User: The target is a group-specific protein from Planococcaceae, possibly just one domain of it, and the binder is a 78-residue minibinder.

Target sequence: MGQLLQLNEAQLEGMIREELRQRLNHLEHRHTFWDLPELERQTCMSRSFILDQFFYDDRFKKIRFKIGAKWYMPAKETEEFLLTWLRERQER

Starting binder: SRELVAFIRRIFEVLARIKSSRILEIAIRIFARRLARAGYSPQEVIRAVRNDPELMRMYDQNKDAFDEVLDAVDELSQ

Co-folded model of the target and the binder:
Amino acid sequence: MGQLLQLNEAQLEGMIREELRQRLNHLEHRHTFWDLPELERQTCMSRSFILDQFFYDDRFKKIRFKIGAKWYMPAKETEEFLLTWLRERQER
Amino acid sequence: SRELVAFIRRIFEVLARIKSSRILEIAIRIFARRLARAGYSPQEVIRAVRNDPELMRMYDQNKDAFDEVLDAVDELSQ
């Protein structure tokens, strides 16, 4: 009877640690792809600023893709581009 | 320029009145063709919107349709 309810301390710690790791990964990887509203939220930039500054940059055009009338972009590649783009602006 | 600002205002006025997706698609292409033939890039167009408070307010009310105009300008640009 007690075997089904018994977890040794190491097993319980392992289970708790793995659950925390998965939840932390979930928080760090909220979206695989962003749409334009999400790009606005993630960058704290307005739609018009994004269009003015980098949306039509040739490098970003290769990252984003259109499905129907909507634009999407992979989150990680977008973040990498934005870090490069921001550094270029700071060097000016 | 005053001419670009006036044309963009007209774009917003027309886009706000169109209910049909079919007519909207045609209008977007017409507007984009005019802007591209005048030599404007999508960045120049949106920059003009951002520099005019009235146009910026109109943009905030109809972003998606106007963004399709910008996309079409980009496609038509050489």
């Amino acid at each position: 009877m007690g075997q089904l309810l018994q977890l040794n301390e190491a097993q319980l710690e392992g289970m708790i640690r793995e659950e925390l790791r998965q939840r932390l990964n979930h928080l760090e990887h909220r979206h695989t792809f962003w749409d334009l509203p999400e790009l606005e939220r993630q960058t704290c930039m307005s739609r018009s600023f994004i269009l003015d500054q980098f949306f039509y940059d040739d490098r970003f055009k290769k990252i984003r893709f259109k499905i129907g009338a909507k634009w999407y972009m992979p989150a990680k590649e977008t973040e990498e581009f934005l870090l490069t783009w921001l550094r270029e602006r700071q060097e000016r | 320029s005053r001419e670009l600002v006036a044309f963009i205002r007209r774009i917003f006025e027309v886009l706000a009145r169109i209910k049909s997706s079919r007519i909207l698609e045609i209008a977007i292409r017409i507007f984009a063709r005019r802007l591209a033939r005048a030599g404007y890039s999508p960045q120049e167009v949106i920059r003009a919107v951002r520099n005019d408070p009235e146009l910026m307010r109109m943009y905030d009310q109809n972003k998606d349709a106007f963004d399709e105009v910008l996309d079409a300008v980009d496609e038509l640009s050489q």

What does the site look like?

Model: It is mostly helical. The target's Ser48, Phe49, Leu51 and Asp52 lie together on a helix, with Leu36, Glu40 and Arg47 to one side. Loops supply Phe55, Tyr56 and Arg64, near helical Lys61 and the strand residues Lys66 and Trp71. The binder meets this surface with helices 3 to 5. All structures and binding changes here come from computation, not from experiments.

User: What does Q43F+I46R do in helix 3?

Model: It is predicted to weaken binding greatly. Binder Gln43 rests on target Tyr56, while Ile46 fits against the target's Ser48, Leu51 and Asp52. The variant has no reliable placement, so its contacts are unknown. A long, charged arginine may suit that snug spot badly, but the phenylalanine could also be responsible.

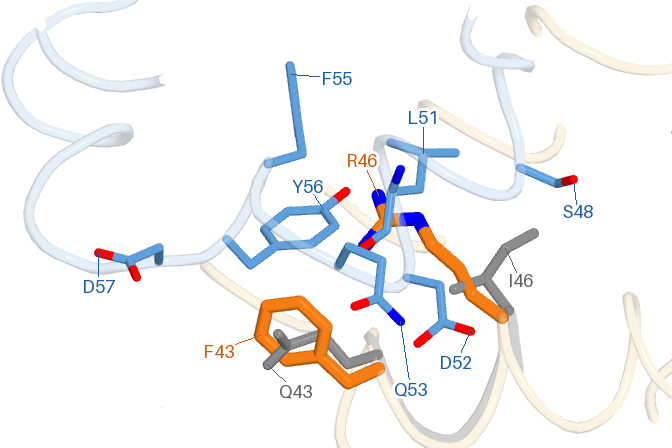
Q43F+I46R overlaid on the earlier pose near target Ser48, Leu51, Asp52 and Tyr56, with old side chains gray, new ones orange and target residues blue. Here and below, any dashes link polar atoms that lie close in one sampled model; a bond that most other predictions lack is treated as absent in the text.

User: And I46L+R50F+D67L+L70T?

Model: This is a far poorer predicted binder, with no dependable pose. In the starting design, binder Arg50 hydrogen-bonds to target Ser48, lies against Phe49 and forms a salt bridge with Asp52. Phenylalanine can make neither polar link. Helix 5 also gives up Asp67's pairing with target Arg47 and changes Leu70, which only grazes the target. With Ile46 reshaped too, the cause cannot be isolated.

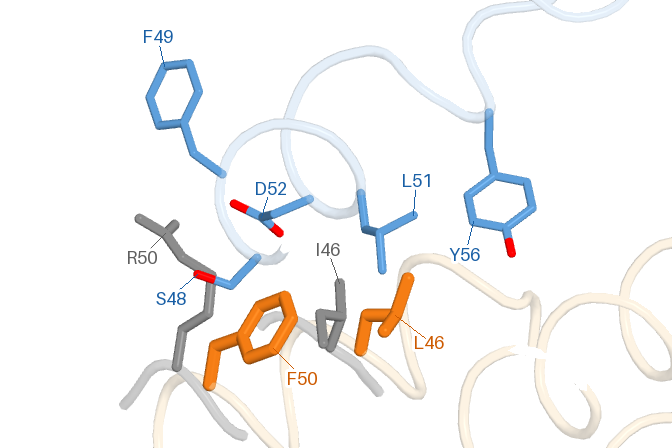
R50F and I46L beside target Ser48, Phe49, Leu51, Asp52 and Tyr56.

User: How about R47H+R50L?

Model: The pair is predicted to be deleterious. The binder's Arg47 and Arg50 both form salt bridges with target Asp52, and Arg47 also hydrogen-bonds to its backbone. The new pose is uncertain, but leucine and a mostly neutral histidine probably leave that carboxylate without a positive partner.

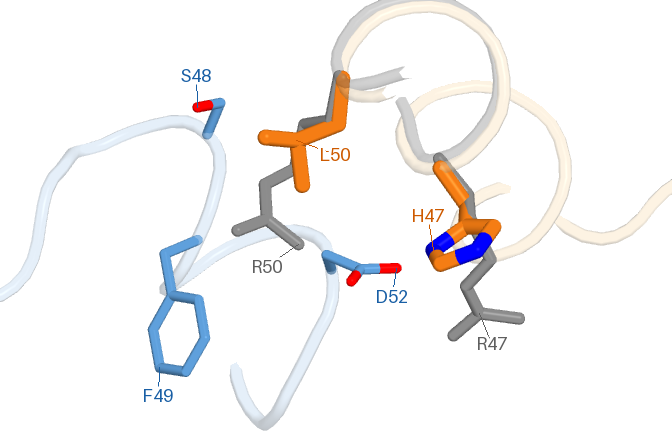
R47H and R50L near target Ser48, Phe49 and Asp52.

User: What happens with D67M+D74E in helix 5?

Model: It is predicted to strengthen binding and becomes the working design. Binder position 67 trades its salt bridge with target Arg47 for packing against Leu36, Leu51 and Phe55, a hydrophobic patch well suited to flexible methionine. The longer Glu74 stays on target Tyr56 but switches its salt bridge from Lys61 to Arg64.

Elsewhere, binder Gln43 gains a hydrogen bond to target Asp52's backbone, binder Tyr59 leaves target Arg47, and binder Asp71 loses its hydrogen bond to target Tyr56. Covering the patch is a plausible benefit, though neither replacement appears alone.

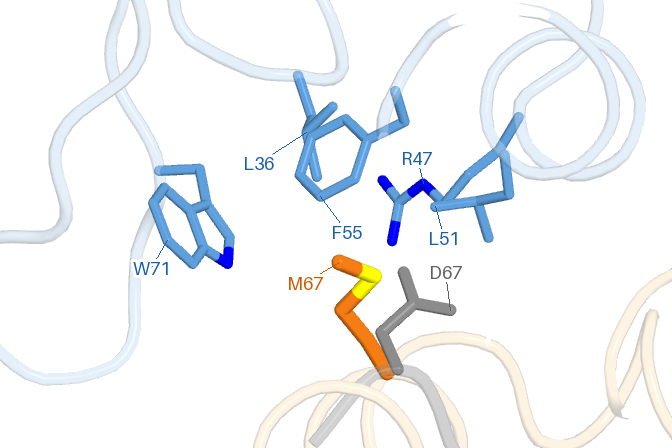
D67M among target Leu36, Arg47, Leu51, Phe55 and Trp71.

User: How does R50K+Y59E compare with that?

Model: It is a much poorer predicted binder and cannot be placed with confidence. Lysine keeps the charge of binder Arg50 but lacks the broad guanidinium group that may let it engage target Ser48 and Asp52 together. In helix 4, glutamate also removes the Tyr59 ring that rests on target Ser48. Either could matter.

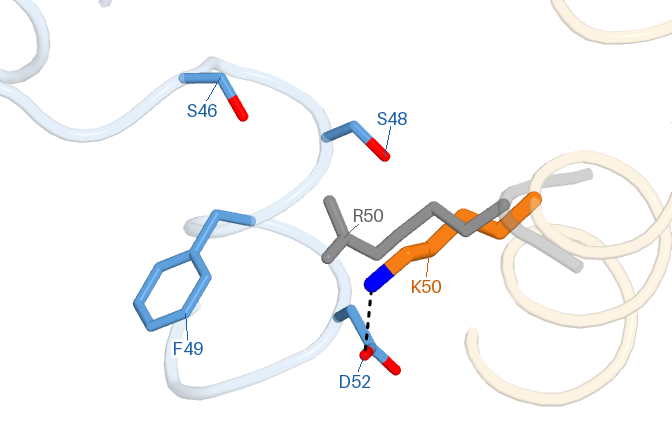
R50K beside target Ser46, Ser48, Phe49 and Asp52.

User: What about K19R+I23G+S41T+E68A?

Model: The set is predicted to be beneficial, so it joins the working design. Binder positions 19 and 41 sit in loops, 23 in helix 2 and 68 in helix 5. None touches the target consistently before or after, so contacts do not explain the gain. An effect on the binder's own fold is possible.

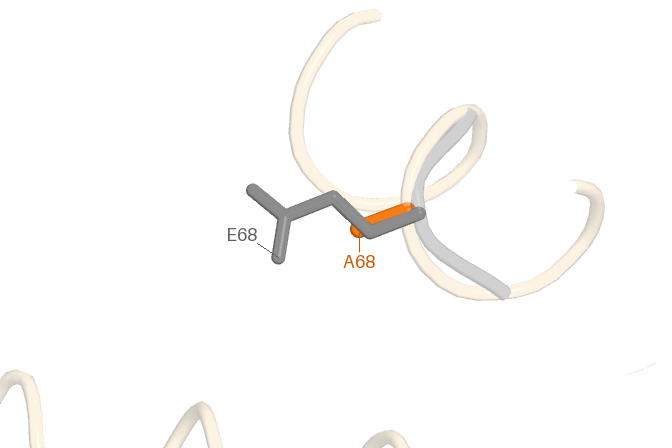
E68A on the binder, with no target residue near enough to show.

User: What does Q43H+R50N do?

Model: It is predicted to weaken binding. Binder His43 keeps the contacts with target Tyr56 and the Asp52 backbone, and adds a hydrogen bond to Asp52's side chain. Binder Asn50 hydrogen-bonds to target Ser48 but no longer reaches Phe49 or Asp52. The binder's Ile46 also slips off target Ser48 and Asp52, and its Arg47 loses the backbone hydrogen bond. The new hydrogen bonds apparently cannot make up for the lost salt bridge and packing.

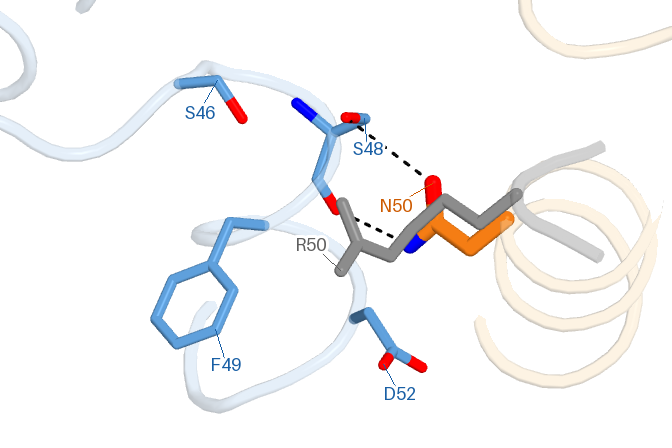
R50N near target Ser46, Ser48, Phe49 and Asp52.

User: And R47K+D64E?

Model: This step is predicted to be strongly deleterious, and no trustworthy pose emerges. Binder Arg47 holds target Asp52 by both side chain and backbone, while binder Asp64 in helix 5 pairs with the target's own Arg47. Both charges are preserved, which suggests that reach and hydrogen-bond geometry matter in at least one place.

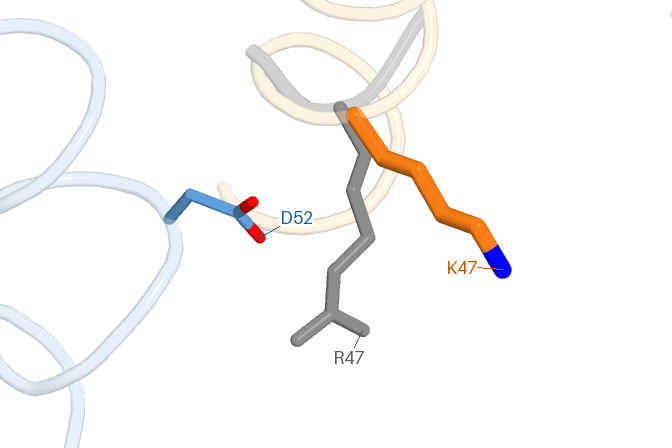
R47K overlaid on the earlier pose, beside target Asp52.

User: What about R47K+E74T?

Model: It is a far poorer predicted binder, again without a settled placement. Threonine cannot reproduce binder Glu74's salt bridge with target Arg64. Lysine at binder position 47 is common to this step and the previous one, which casts suspicion on it without isolating it.

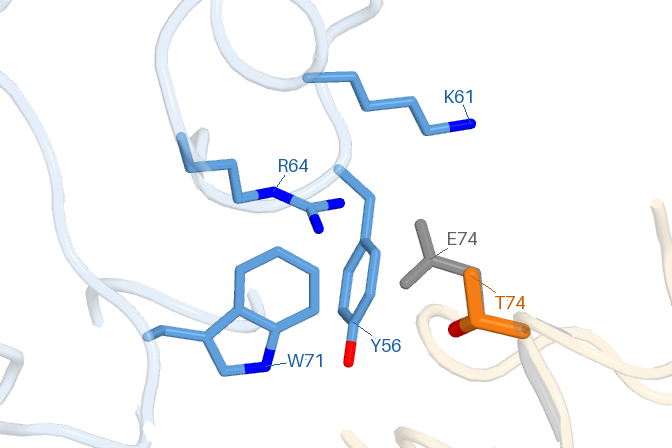
E74T overlaid on the earlier pose, near target Tyr56, Lys61, Arg64 and Trp71.

User: How does R33E+D60K+K63G+E74D fare?

Model: It is predicted to weaken binding. Binder positions 33 and 60, in helices 2 and 4, make no lasting target contact, and Gly63 gives up only a glancing touch on target Arg47. Binder Asp74 stays on target Tyr56 and pairs with both Lys61 and Arg64. The binder's Leu70 and Asp71 gain contacts with target Tyr56, although Asp71 loses its salt bridge to target Lys66. These mixed changes do not clearly explain the decline. Glycine might destabilize helix 5.

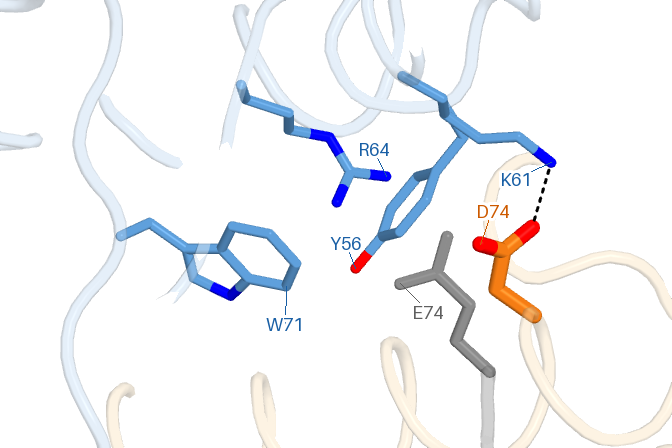
E74D among target Tyr56, Lys61, Arg64 and Trp71.

User: What comes of I30E+Q61P?

Model: It is a much better predicted binder and takes over as the working design. Neither binder position, 30 in helix 2 or 61 in the loop before helix 5, has a steady target contact before or after. However, binder Lys63 now forms a salt bridge with target Glu40, while also approaching the like-charged target Arg47. Proline may stiffen the loop and position helix 5, but that is an inference, and Glu30 may contribute.

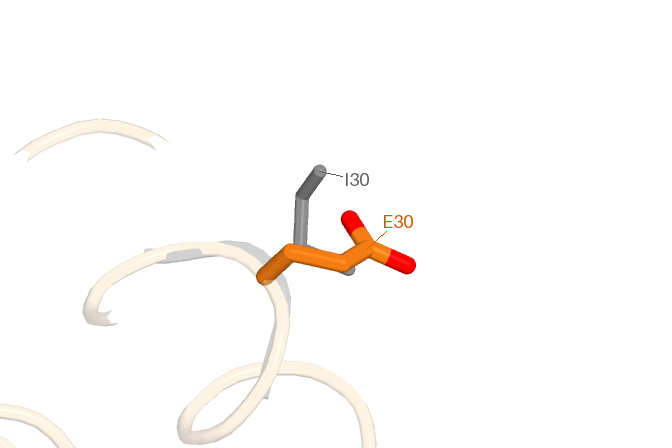
I30E on the binder, with no target residue within drawing range.

User: And Q43P+R50A?

Model: The pair is predicted to weaken binding sharply. Binder Pro43 still rests on target Tyr56 but loses the hydrogen bond to Asp52's backbone. Binder Ala50 only brushes target Asp52, giving up the salt bridge and the contacts with Ser48 and Phe49. Binder Ile46 also leaves target Ser48. Much of helix 3's polar grip is gone, which probably explains the drop.

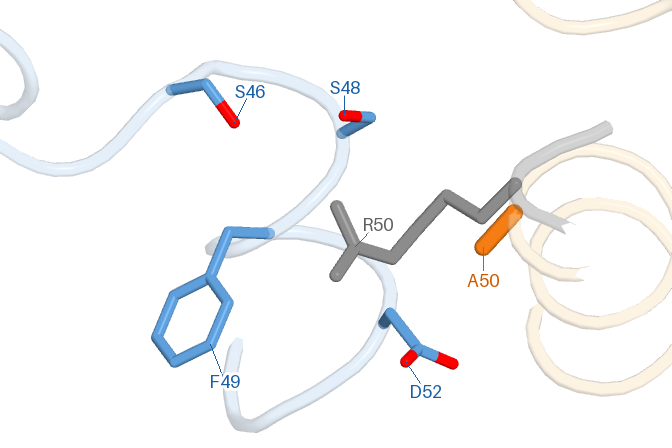
R50A near target Ser46, Ser48, Phe49 and Asp52.

User: What does K63Y+D64W do?

Model: It is predicted to be highly deleterious, leaving the pose unresolved. The binder's Lys63 and Asp64 complement the target's Glu40 and Arg47, respectively. Bulky, uncharged rings cannot supply those salt bridges and may crowd this polar edge.

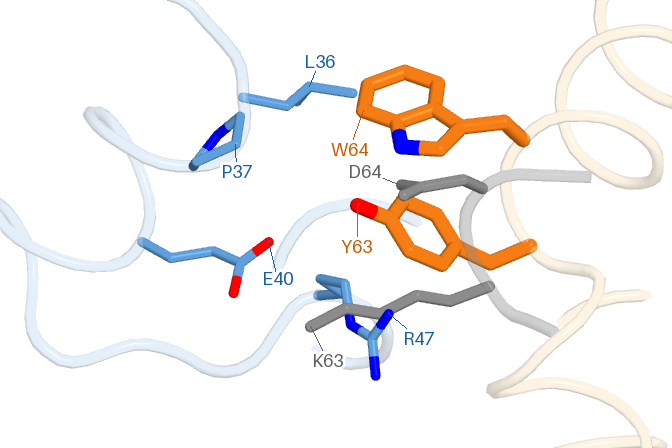
K63Y and D64W beside target Leu36, Pro37, Glu40 and Arg47.

User: How about M67D+E74D?

Model: Restoring these starting residues gives a far poorer predicted binder. Binder Asp67 pairs with target Arg47 again but abandons Leu36, Leu51 and Phe55, and Asp74 switches from target Arg64 back to Lys61. Binder Asp71 regains its hydrogen bond to target Tyr56, yet the binder's Gln43, Tyr59 and Lys63 lose their links to the target's Asp52, Ser48 and Glu40, respectively. This supports the value of Met67 and Glu74 as a pair.

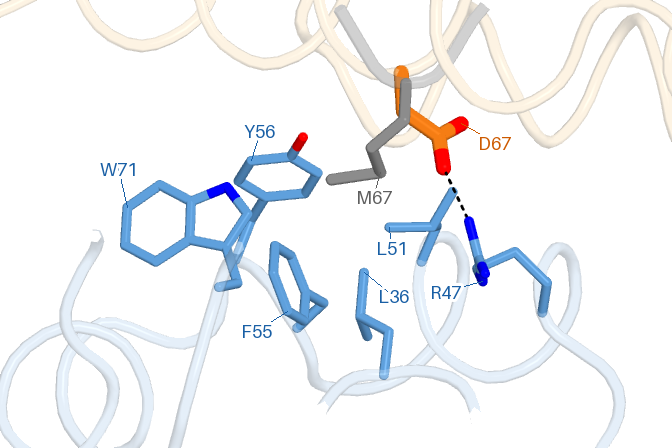
M67D among target Leu36, Arg47, Leu51, Phe55, Tyr56 and Trp71.

User: What happens with R50N+E74K?

Model: It is predicted to weaken binding substantially, and the placement is unreliable. Asparagine at binder position 50 already fell short of target Asp52 in an earlier step. Lysine at 74 also puts a positive charge where glutamate faces target Arg64, so repulsion may add to the cost.

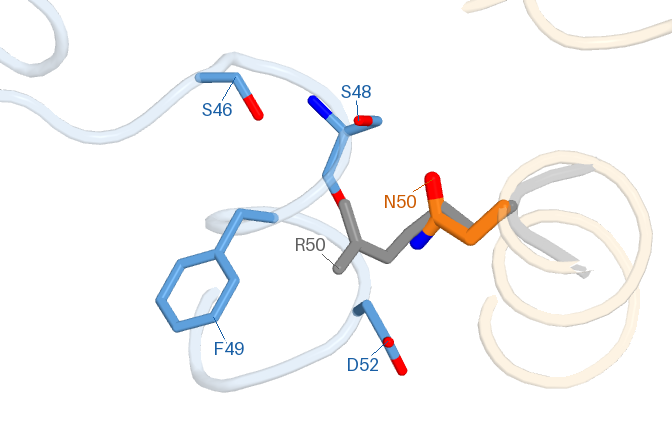
R50N overlaid on the earlier pose, near target Ser46, Ser48, Phe49 and Asp52.

User: And R47S+L70G?

Model: This is a much poorer predicted binder, with no convincing pose. Serine is short and uncharged, so it is unlikely to reproduce binder Arg47's hold on target Asp52. Binder Leu70 only skims target Leu51 and Tyr56, but glycine there could loosen helix 5.

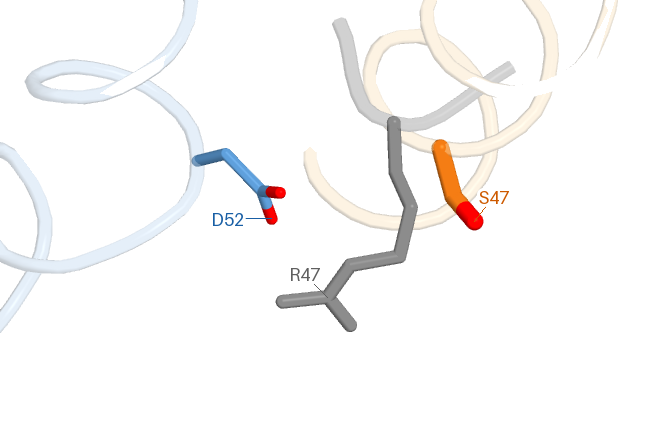
R47S overlaid on the earlier pose, next to target Asp52.

User: What about P61K+M67D+A72V+E74D?

Model: It is predicted to be strongly deleterious. Binder positions 61 and 72 stay clear of the target. Binder Asp67 again swaps the hydrophobic patch for target Arg47, and Asp74 swaps target Arg64 for Lys61. The binder's Tyr59 and Asp71 pick up target Arg47 and Tyr56, but its Gln43 loses target Asp52, and its Lys63 leaves target Glu40 and Arg47. M67D+E74D already causes a large predicted loss, so the other replacements need not be responsible.

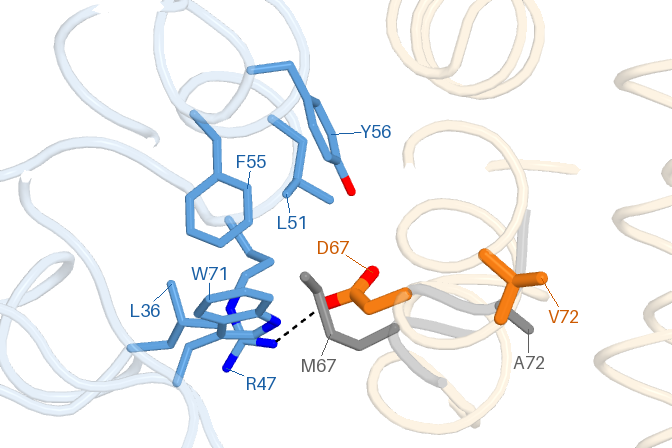
M67D and A72V, with target Leu36, Arg47, Leu51, Phe55, Tyr56 and Trp71.

User: Which design comes out best overall?

Model: The one combining D67M+D74E, K19R+I23G+S41T+E68A and I30E+Q61P. It is a far better predicted binder than the start, with a confidently modelled interface.

Final binder: SRELVAFIRRIFEVLARIRSSRGLEIAIREFARRLARAGYTPQEVIRAVRNDPELMRMYDPNKDAFMAVLDAVEELSQ

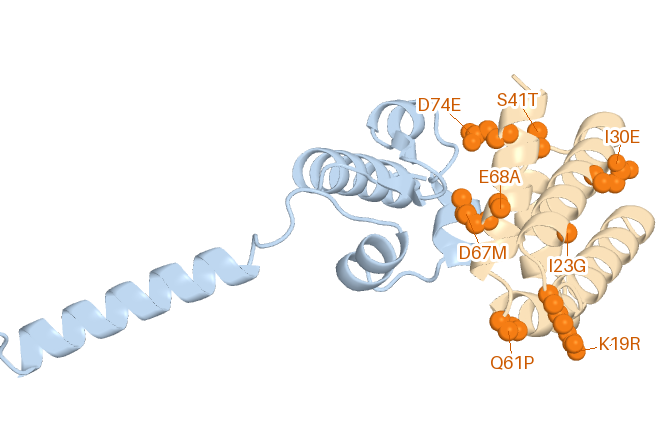
The whole final complex, with the target pale blue, the binder pale orange and side chains that differ from the start as orange spheres.

User: So what does this target want from a binder?

Model: The predictions favor arginines at binder positions 47 and 50, converging on target Asp52. Beside them, the binder's Ile46 packs on target Ser48 and Leu51, Gln43 donates a hydrogen bond to target Asp52's backbone, Pro42 rests on target Tyr56, and Met56 and Tyr59 cover target Ser48.

Along helix 5, they favor a flexible hydrophobic side chain, Met67, against target Leu36, Leu51 and Phe55. Complementary charges flank it: binder Lys63 for target Glu40, Asp64 for target Arg47, Asp71 for target Lys66 beside Trp71, and Glu74 for target Arg64. Replacements away from the interface, such as the pair that includes Pro61, can also improve predicted binding.

The predictions argue against replacing either arginine, even with lysine, putting large aromatics at binder positions 63 and 64, or returning 67 and 74 to aspartate. Every step changes several residues, so these preferences are firmer for combinations than for single positions.